# Nanobody mutations against an Aeribacillus DUF4183 domain-containing protein

Target, a DUF4183 domain-containing protein from Aeribacillus: MKENHTIDVPFLYDWVRSASRLHMNVRLHTKRKPLKAETFYYYALADGKKTIYTDADQIKEFTNKGILDPKDVSYIRLFINGVLQPPNIYEVKKGMLRLKSSDVPQKGVPIILEFISIYL

Starting nanobody, numbered sequentially along the chain: QVQLQESGGGLVQAGGSLRLSCAASGTISSFFWMGWYRQAPGKERELVASIISSGKTEYADSVKGRFTISRDNAKNTVYLQMNSLKPEDTAVYYCAVVNPPKTVHGRPGLYWGQGTQVTVSS

The two are predicted to dock like this:
Amino acid sequence: MKENHTIDVPFLYDWVRSASRLHMNVRLHTKRKPLKAETFYYYALADGKKTIYTDADQIKEFTNKGILDPKDVSYIRLFINGVLQPPNIYEVKKGMLRLKSSDVPQKGVPIILEFISIYL
Amino acid sequence: QVQLQESGGGLVQAGGSLRLSCAASGTISSFFWMGWYRQAPGKERELVASIISSGKTEYADSVKGRFTISRDNAKNTVYLQMNSLKPEDTAVYYCAVVNPPKTVHGRPGLYWGQGTQVTVSS
Repeated sequence: MKENHTIDVPFLYDWVRSASRLHMNVRLHTKRKPLKAETFYYYALADGKKTIYTDADQIKEFTNKGILDPKDVSYIRLFINGVLQPPNIYEVKKGMLRLKSSDVPQKGVPIILEFISIYL
Repeated sequence: QVQLQESGGGLVQAGGSLRLSCAASGTISSFFWMGWYRQAPGKERELVASIISSGKTEYADSVKGRFTISRDNAKNTVYLQMNSLKPEDTAVYYCAVVNPPKTVHGRPGLYWGQGTQVTVSS
């Protein structure tokens, strides 16, 4: 003979209320403020030949700070001909962008470095 | 944002001319770089002509002397005058612009039009 009985006692009611108050996982929906971010851009035009771009290549009408030091920013994106480039095919140092791919961008296409700094 | 409306494509006989227009609209008052690309079937998209805000232009070697890019900054419109057209010029022509974003939420890449077909018959 197998007997399965569940006894509901006032204790469960009281303990559930107490446990709920003590074990209350308040889902804190703190309204997160967007972090402050700053962006700077370097713009150049491809010459169809070279793989190294420097501060002298920038189009100064829109920017005049050159190629920033990667250590001074949060991250960097490179766009060539409107296409985001994978990081492993280029290198950035202060004042220098080096393209590592086996081909070079067509003359006249825009080269855009985006430098992003995020602050806590 | 930026929207681009191309016009002026069509069918033309070799040796003829077409003028493409691209009107840019949106909240941005000026563009750093405006250009025309083309893509023939089975080929990669190539830059045909570009113009920056200073008026400096660049052309692909295959179109130098035949095509002229210009811009009307008051209308935010870029034009491509195509003369002495050849069957090899047959492609979908795309307008593109670079807009320097003012905030981190902007897009720093190219904005593209939908394209207009140019067909040059022999």

All structures here were modelled, and every effect on binding was predicted from those models rather than measured.

## Arg107Tyr

Arg107Tyr, in the binder's CDR3, gave a predicted gain over the starting design. The arginine had made no steady contact with the target, whereas the tyrosine grazed target Phe79 and Gly82. A neutral aromatic ring may suit this uncharged patch better than a flexible cation, although such light contact explained the gain only in part. This variant became the parent.

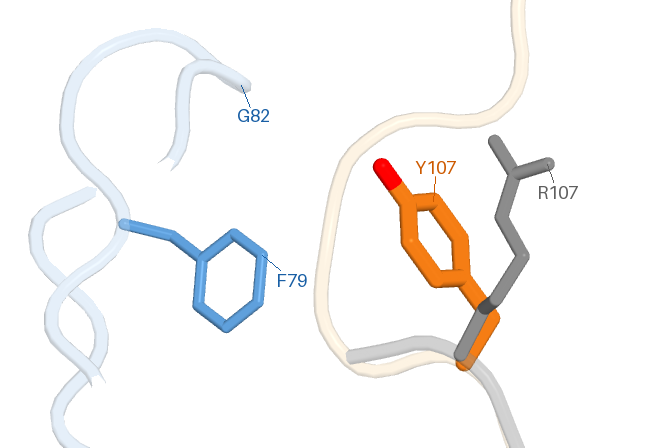
Arg107Tyr beside target Phe79 and Gly82, with the old side chain in gray, the new one in orange and target residues in blue. Throughout, dashed lines are the polar contacts of just the one model drawn; the text counts only contacts that most of the models share.

## His105Gly

Replacing CDR3 His105 with glycine left predicted binding about the same. Neither residue held a steady contact with the target, so the imidazole ring appeared dispensable. Binder Val98 lost its packing against target Tyr43, with no evident cost. The parent was kept.

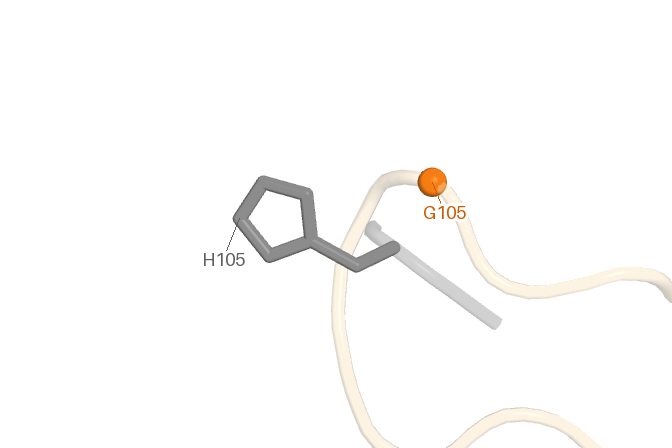
His105Gly, with no target residue near enough to be drawn.

## Phe31Met

The CDR1 mutation Phe31Met was predicted to be tolerated, without advantage. The phenylalanine had only brushed target Phe62, and the methionine made no lasting contact. Next door, binder Phe32 came away from target Leu45. Neither lost contact seemed to matter much, and Phe31 stayed.

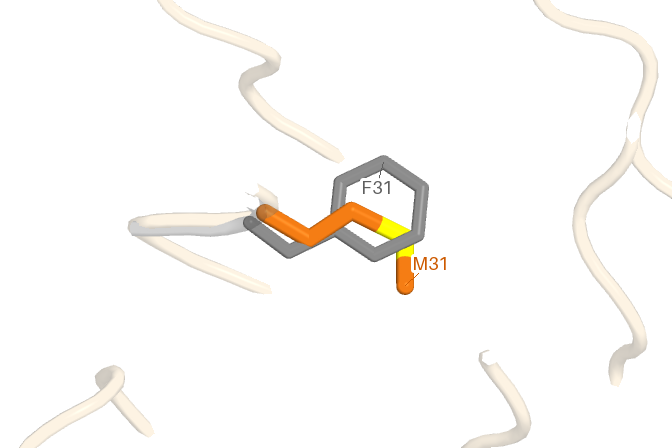
Phe31Met, with no target residue in drawing range.

## Gly106Ser

Gly106Ser in CDR3 was computed to be neutral. Like the glycine, the serine formed no steady contact, so its hydroxyl gained no partner on the target. The loop apparently did not depend on glycine's backbone freedom here. The mutation was not carried forward.

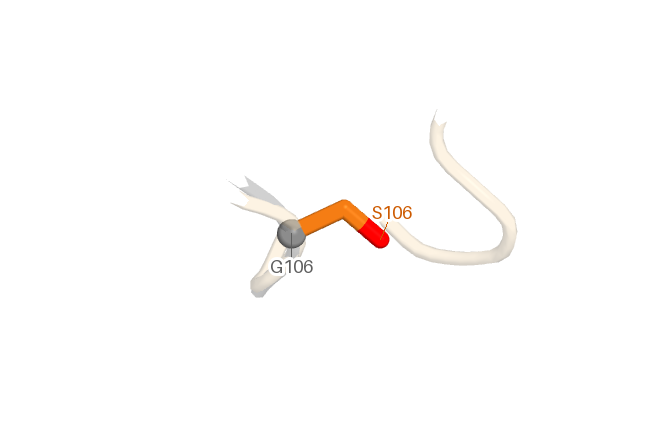
Gly106Ser, with no target residue close enough to show.

## Ser53Leu

With Ser53Leu in CDR2, the variant was predicted to bind about as well as the parent. The serine had lain at the edge of contact with target Glu61 and Phe62. Leucine packed against Phe62, a reasonable partner for an aliphatic side chain, but binder Phe32 lost its contact with target Leu45. The added packing brought no net benefit, and serine was retained.

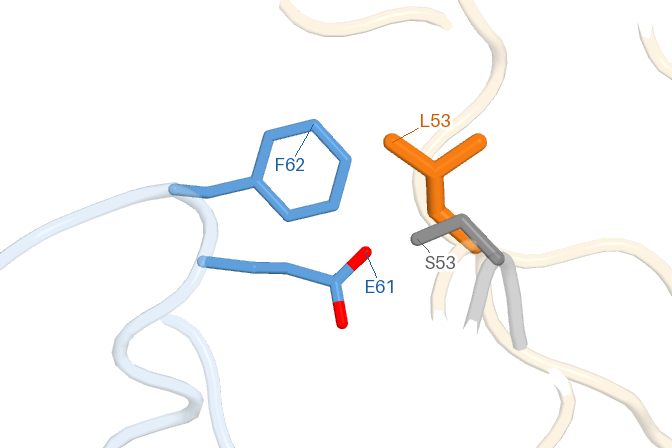
Ser53Leu with target Glu61 and Phe62.

## Pro108Tyr

The CDR3 mutation Pro108Tyr was predicted to be damaging. Both proline and tyrosine packed against target Tyr41 and Phe79, so the larger ring gained no new partner, while binder Val104 lost its packing on target Thr39. Proline restricts the backbone, and replacing it with a bulky residue may have disturbed how the loop lay across the target's strands. The parent was unchanged.

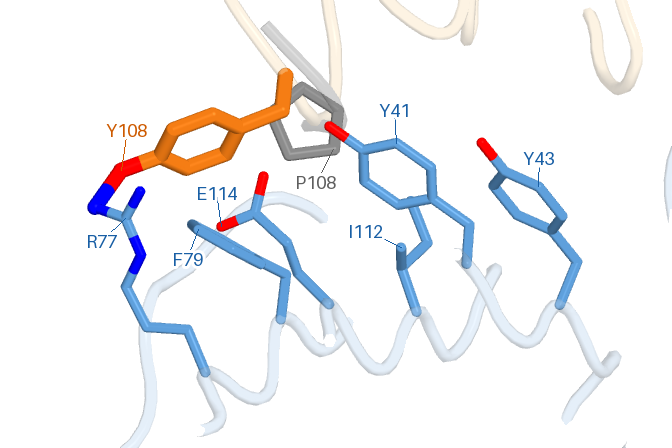
Pro108Tyr among target Tyr41, Tyr43, Arg77, Phe79, Ile112 and Glu114.

## Gly109Ala

Adding a methyl group to CDR3 through Gly109Ala produced a predicted loss. Glycine had lightly touched target Phe79 and Ile112, whereas alanine only grazed target Gly82. Binder Pro108 picked up packing on target Ile112, and binder Val98 lost target Tyr43. These shifts suggested that the loop had resettled, perhaps because it needed glycine's small size or backbone angles. Gly109 was kept.

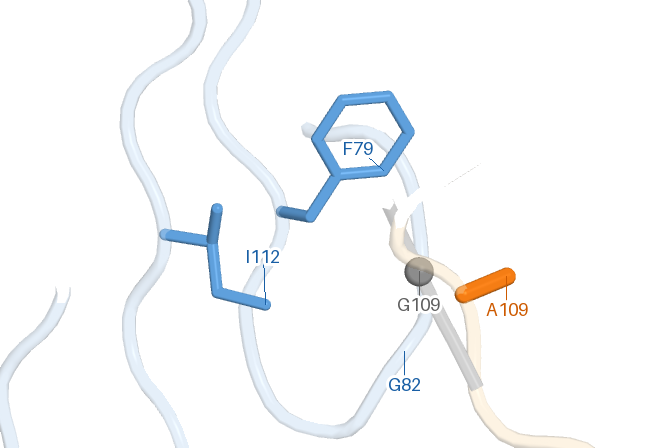
Gly109Ala near target Phe79, Gly82 and Ile112.

## Trp33Leu

The variant carrying Trp33Leu in CDR1 was predicted to bind worse. Tryptophan had packed on target Pro110 and hydrogen-bonded to the backbone of target Gly108. Leucine preserved the packing, but it has no counterpart to the indole NH, and the missing bond was the likeliest cause. The contact between binder Val98 and target Tyr43 also disappeared, though that had happened without penalty in His105Gly. Tryptophan remained.

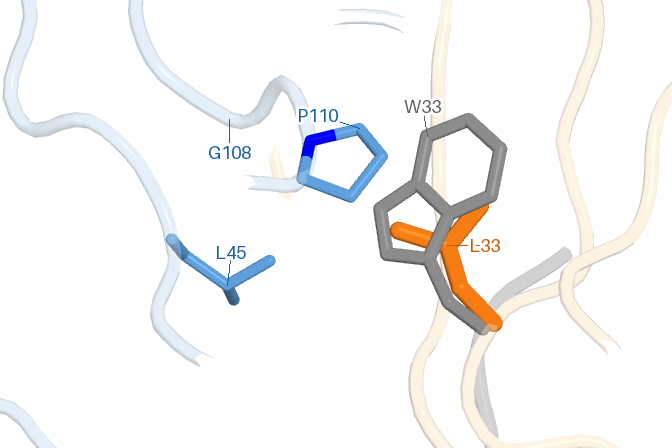
Trp33Leu with target Leu45, Gly108 and Pro110.

## Phe32Leu

Phe32Leu, also in CDR1, was computed to be favorable. Phenylalanine had packed against target Tyr43, Leu45, Ile59 and Phe62, and leucine kept all of these except Leu45. The contacts alone therefore did not explain the gain. A smaller aliphatic side chain may fit this hydrophobic cluster more comfortably than a broad, rigid ring. The variant, carrying both Arg107Tyr and Phe32Leu, became the new parent.

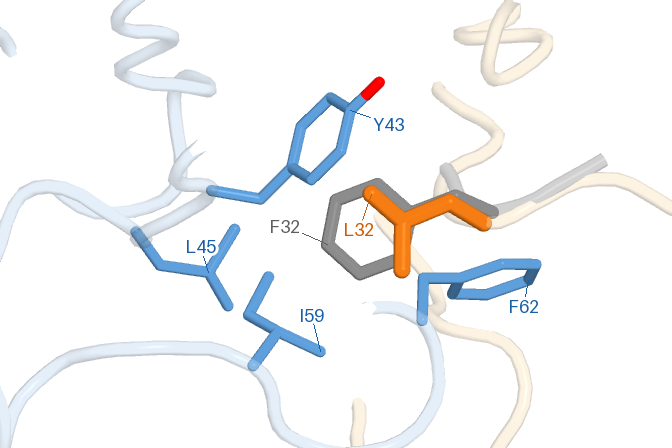
Phe32Leu against target Tyr43, Leu45, Ile59 and Phe62.

## Leu110Gln

Predicted binding was essentially unchanged by the CDR3 mutation Leu110Gln. Leucine had packed on target Asn81 and Gly82. Glutamine kept both contacts, reached target Pro110 and formed a hydrogen bond to the Gly82 backbone. The cost of taking an amide out of water may have offset that new bond. Leucine stayed in the parent.

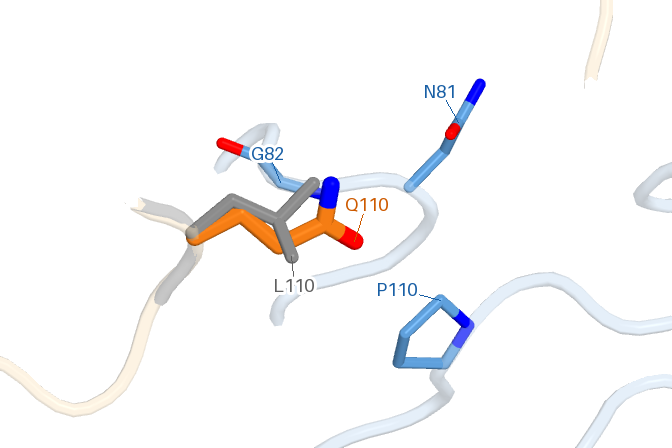
Binder Leu110Gln beside target Asn81, Gly82 and Pro110.

## Pro101Leu

A predicted loss followed Pro101Leu in CDR3. The proline had packed against target Tyr41, which the leucine barely reached, and binder Val104 lost contact with target Glu38. Proline rings often sit well on aromatic faces, and this one may also have stiffened the loop. Leucine's hydrophobicity apparently could not substitute, and the mutation was dropped.

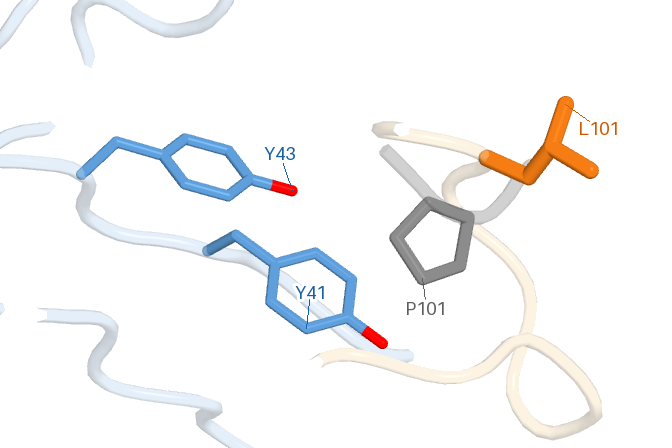
Pro101Leu near target Tyr41 and Tyr43.

## Leu110Thr

Leu110Thr in CDR3 was computed to be unfavorable. Where leucine had packed against target Asn81 and Gly82, threonine only skimmed Gly82. Binder Val104 also came away from target Glu38. Since glutamine had been tolerated here, polarity alone was an unlikely cause; the short, beta-branched threonine more probably lacked the reach to cover this target loop. Leucine was again retained.

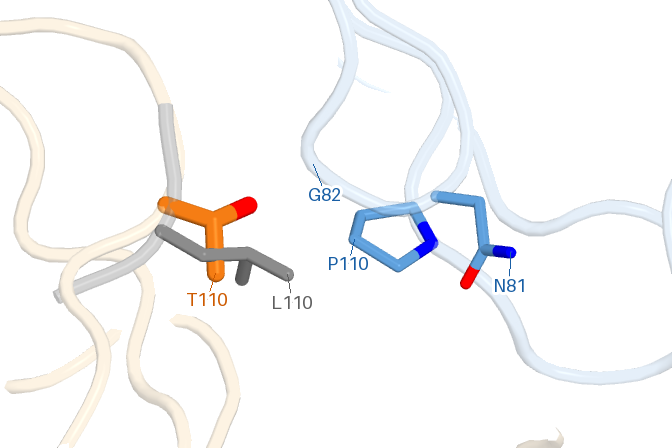
Binder Leu110Thr with target Asn81, Gly82 and Pro110.

## Val104Ile

Val104Ile in CDR3 made no appreciable difference to predicted binding. Valine had packed along target Ala37, Glu38 and Thr39, while isoleucine packed only on Thr39. The extra carbon thus added no coverage, and the contacts with Ala37 and Glu38 seemed to be worth little. The parent kept its valine.

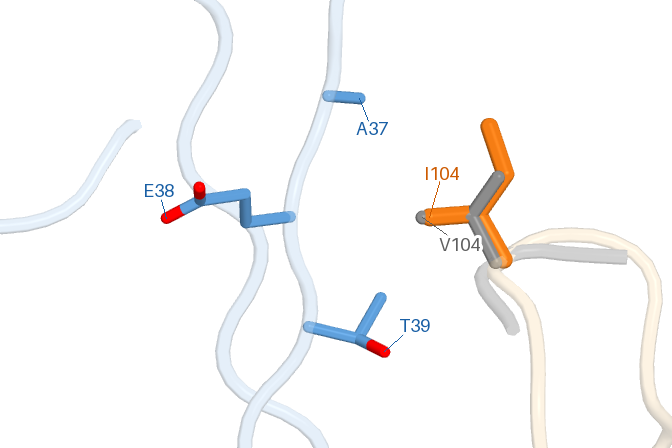
Val104Ile along target Ala37, Glu38 and Thr39.

## Val104Leu

Val104Leu was predicted to be tolerated, finishing level with the parent. Leucine held on to target Ala37 and Thr39 but gave up valine's contact with Glu38. All three aliphatic residues tried at this CDR3 position packed on Thr39, which suggested an accommodating surface with little preference for branching pattern. The mutation was not adopted.

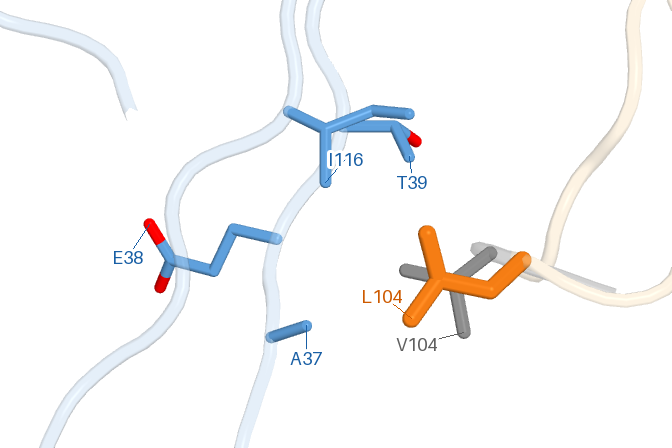
Val104Leu with target Ala37, Glu38, Thr39 and Ile116.

## Thr103Met

For Thr103Met in CDR3, the prediction was weaker binding. Threonine had just touched target Thr39, and methionine made an equally faint contact with target Tyr41 instead. That exchange did not account for the loss. A long hydrophobic side chain with little to pack against may have suited the loop less well than a short polar one. Thr103 was kept.

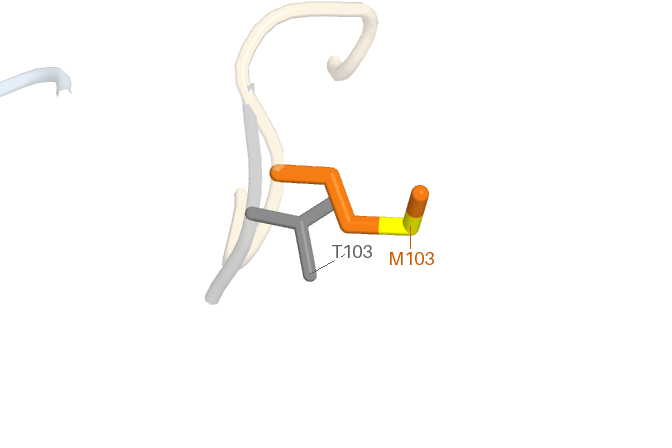
Thr103Met, with no target residue near enough to be drawn.

## Pro100Leu

The CDR3 variant Pro100Leu was predicted to bind worse than the parent. Proline had packed against target Tyr43 and Phe62. Leucine kept Tyr43 but traded Phe62 for Tyr41, and binder Leu32 lost its packing on target Ile59. The compact proline probably both shaped the loop and let CDR1 settle into the same hydrophobic cluster. The parent stood.

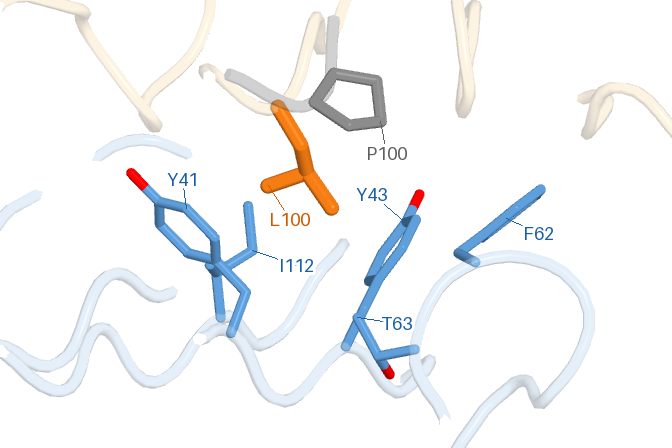
Pro100Leu among target Tyr41, Tyr43, Phe62, Thr63 and Ile112.

## Leu32Ile

Leu32Ile in CDR1 gave neither a predicted gain nor a loss. Isoleucine packed on the same target residues as leucine, namely Tyr43, Ile59 and Phe62, and binder Ser30 gained a contact with Phe62. The similar behavior of the two isomers fitted the idea that this site favored a medium-sized aliphatic residue, whatever its branching. Leu32 remained.

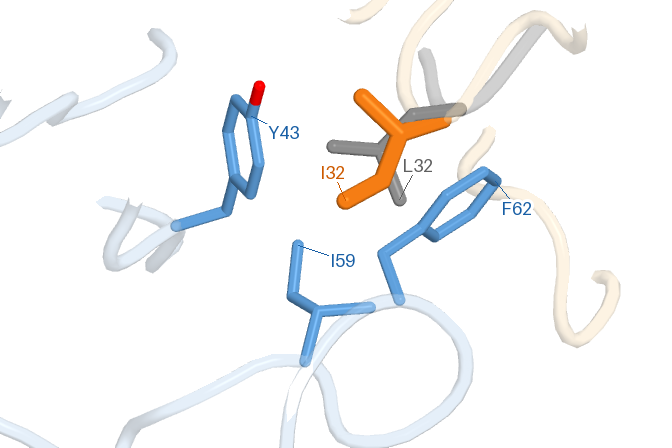
Leu32Ile against target Tyr43, Ile59 and Phe62.

## Thr103Asn

Thr103Asn in CDR3 was computed to have little effect. Asparagine kept threonine's slight contact with target Thr39 and also grazed target Tyr41. Set beside the methionine result, this suggested that a small polar residue suited the position, even though none of the three packed firmly on the target. The parent was retained.

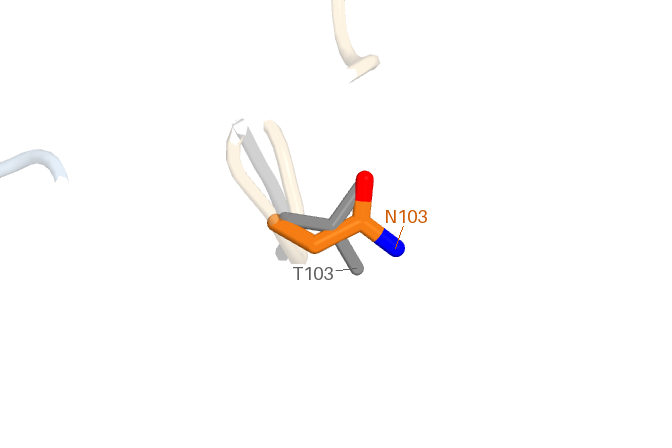
Thr103Asn, with no target residue in drawing range.

## The final design

The best design carried Phe32Leu and Arg107Tyr. It was predicted to bind better than the starting nanobody, and its modelled interface was of moderate confidence.

Final sequence: QVQLQESGGGLVQAGGSLRLSCAASGTISSFLWMGWYRQAPGKERELVASIISSGKTEYADSVKGRFTISRDNAKNTVYLQMNSLKPEDTAVYYCAVVNPPKTVHGYPGLYWGQGTQVTVSS

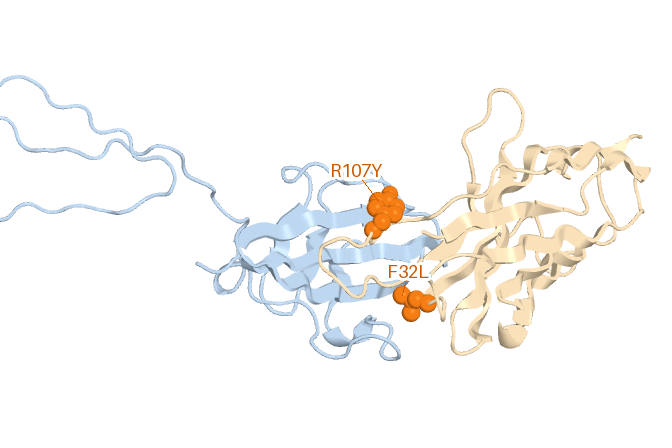
The final complex, with the target in pale blue, the binder in pale orange and the side chains that differ from the start as orange spheres.

## What the predictions favor against this target

The predictions favored compact nonpolar side chains against the target's aromatic surface. Leucine or isoleucine at binder position 32 suited the cluster of target Tyr43, Ile59 and Phe62. In CDR3, Pro100 covered target Tyr43 and Phe62, Pro101 lay on target Tyr41, and Pro108 met target Tyr41 and Phe79. Binder Gly109 was preferred to alanine, and tyrosine to arginine at position 107.

Binder Trp33 combined packing on target Pro110 with a hydrogen bond to the target Gly108 backbone. Binder position 110 appeared to need the reach of leucine or glutamine to cover target Asn81 and Gly82. Position 104 accepted valine, isoleucine or leucine against target Thr39, and position 103 favored a small polar residue.

Other modelled contacts were never tested by mutation. In the binder's framework, Tyr37 hydrogen-bonded to target Asn81, and Leu47 made a backbone hydrogen bond with target Gln106 while packing on target Gly108 and Val109. Binder Ile52 packed on target Leu45, and binder Val98 on target Tyr43, Pro110 and Ile112. Binder Glu58 formed a salt bridge with target Lys107, which also lay close to the like charge of binder Lys64.

The predictions argued against swapping the CDR3 prolines for bulkier residues, enlarging Gly109, giving up the Trp33 hydrogen bond, shortening Leu110 to threonine or placing methionine at position 103. The mutations tried at binder positions 31, 53, 105 and 106 offered no predicted benefit, and extra contacts alone were a poor guide to a better design.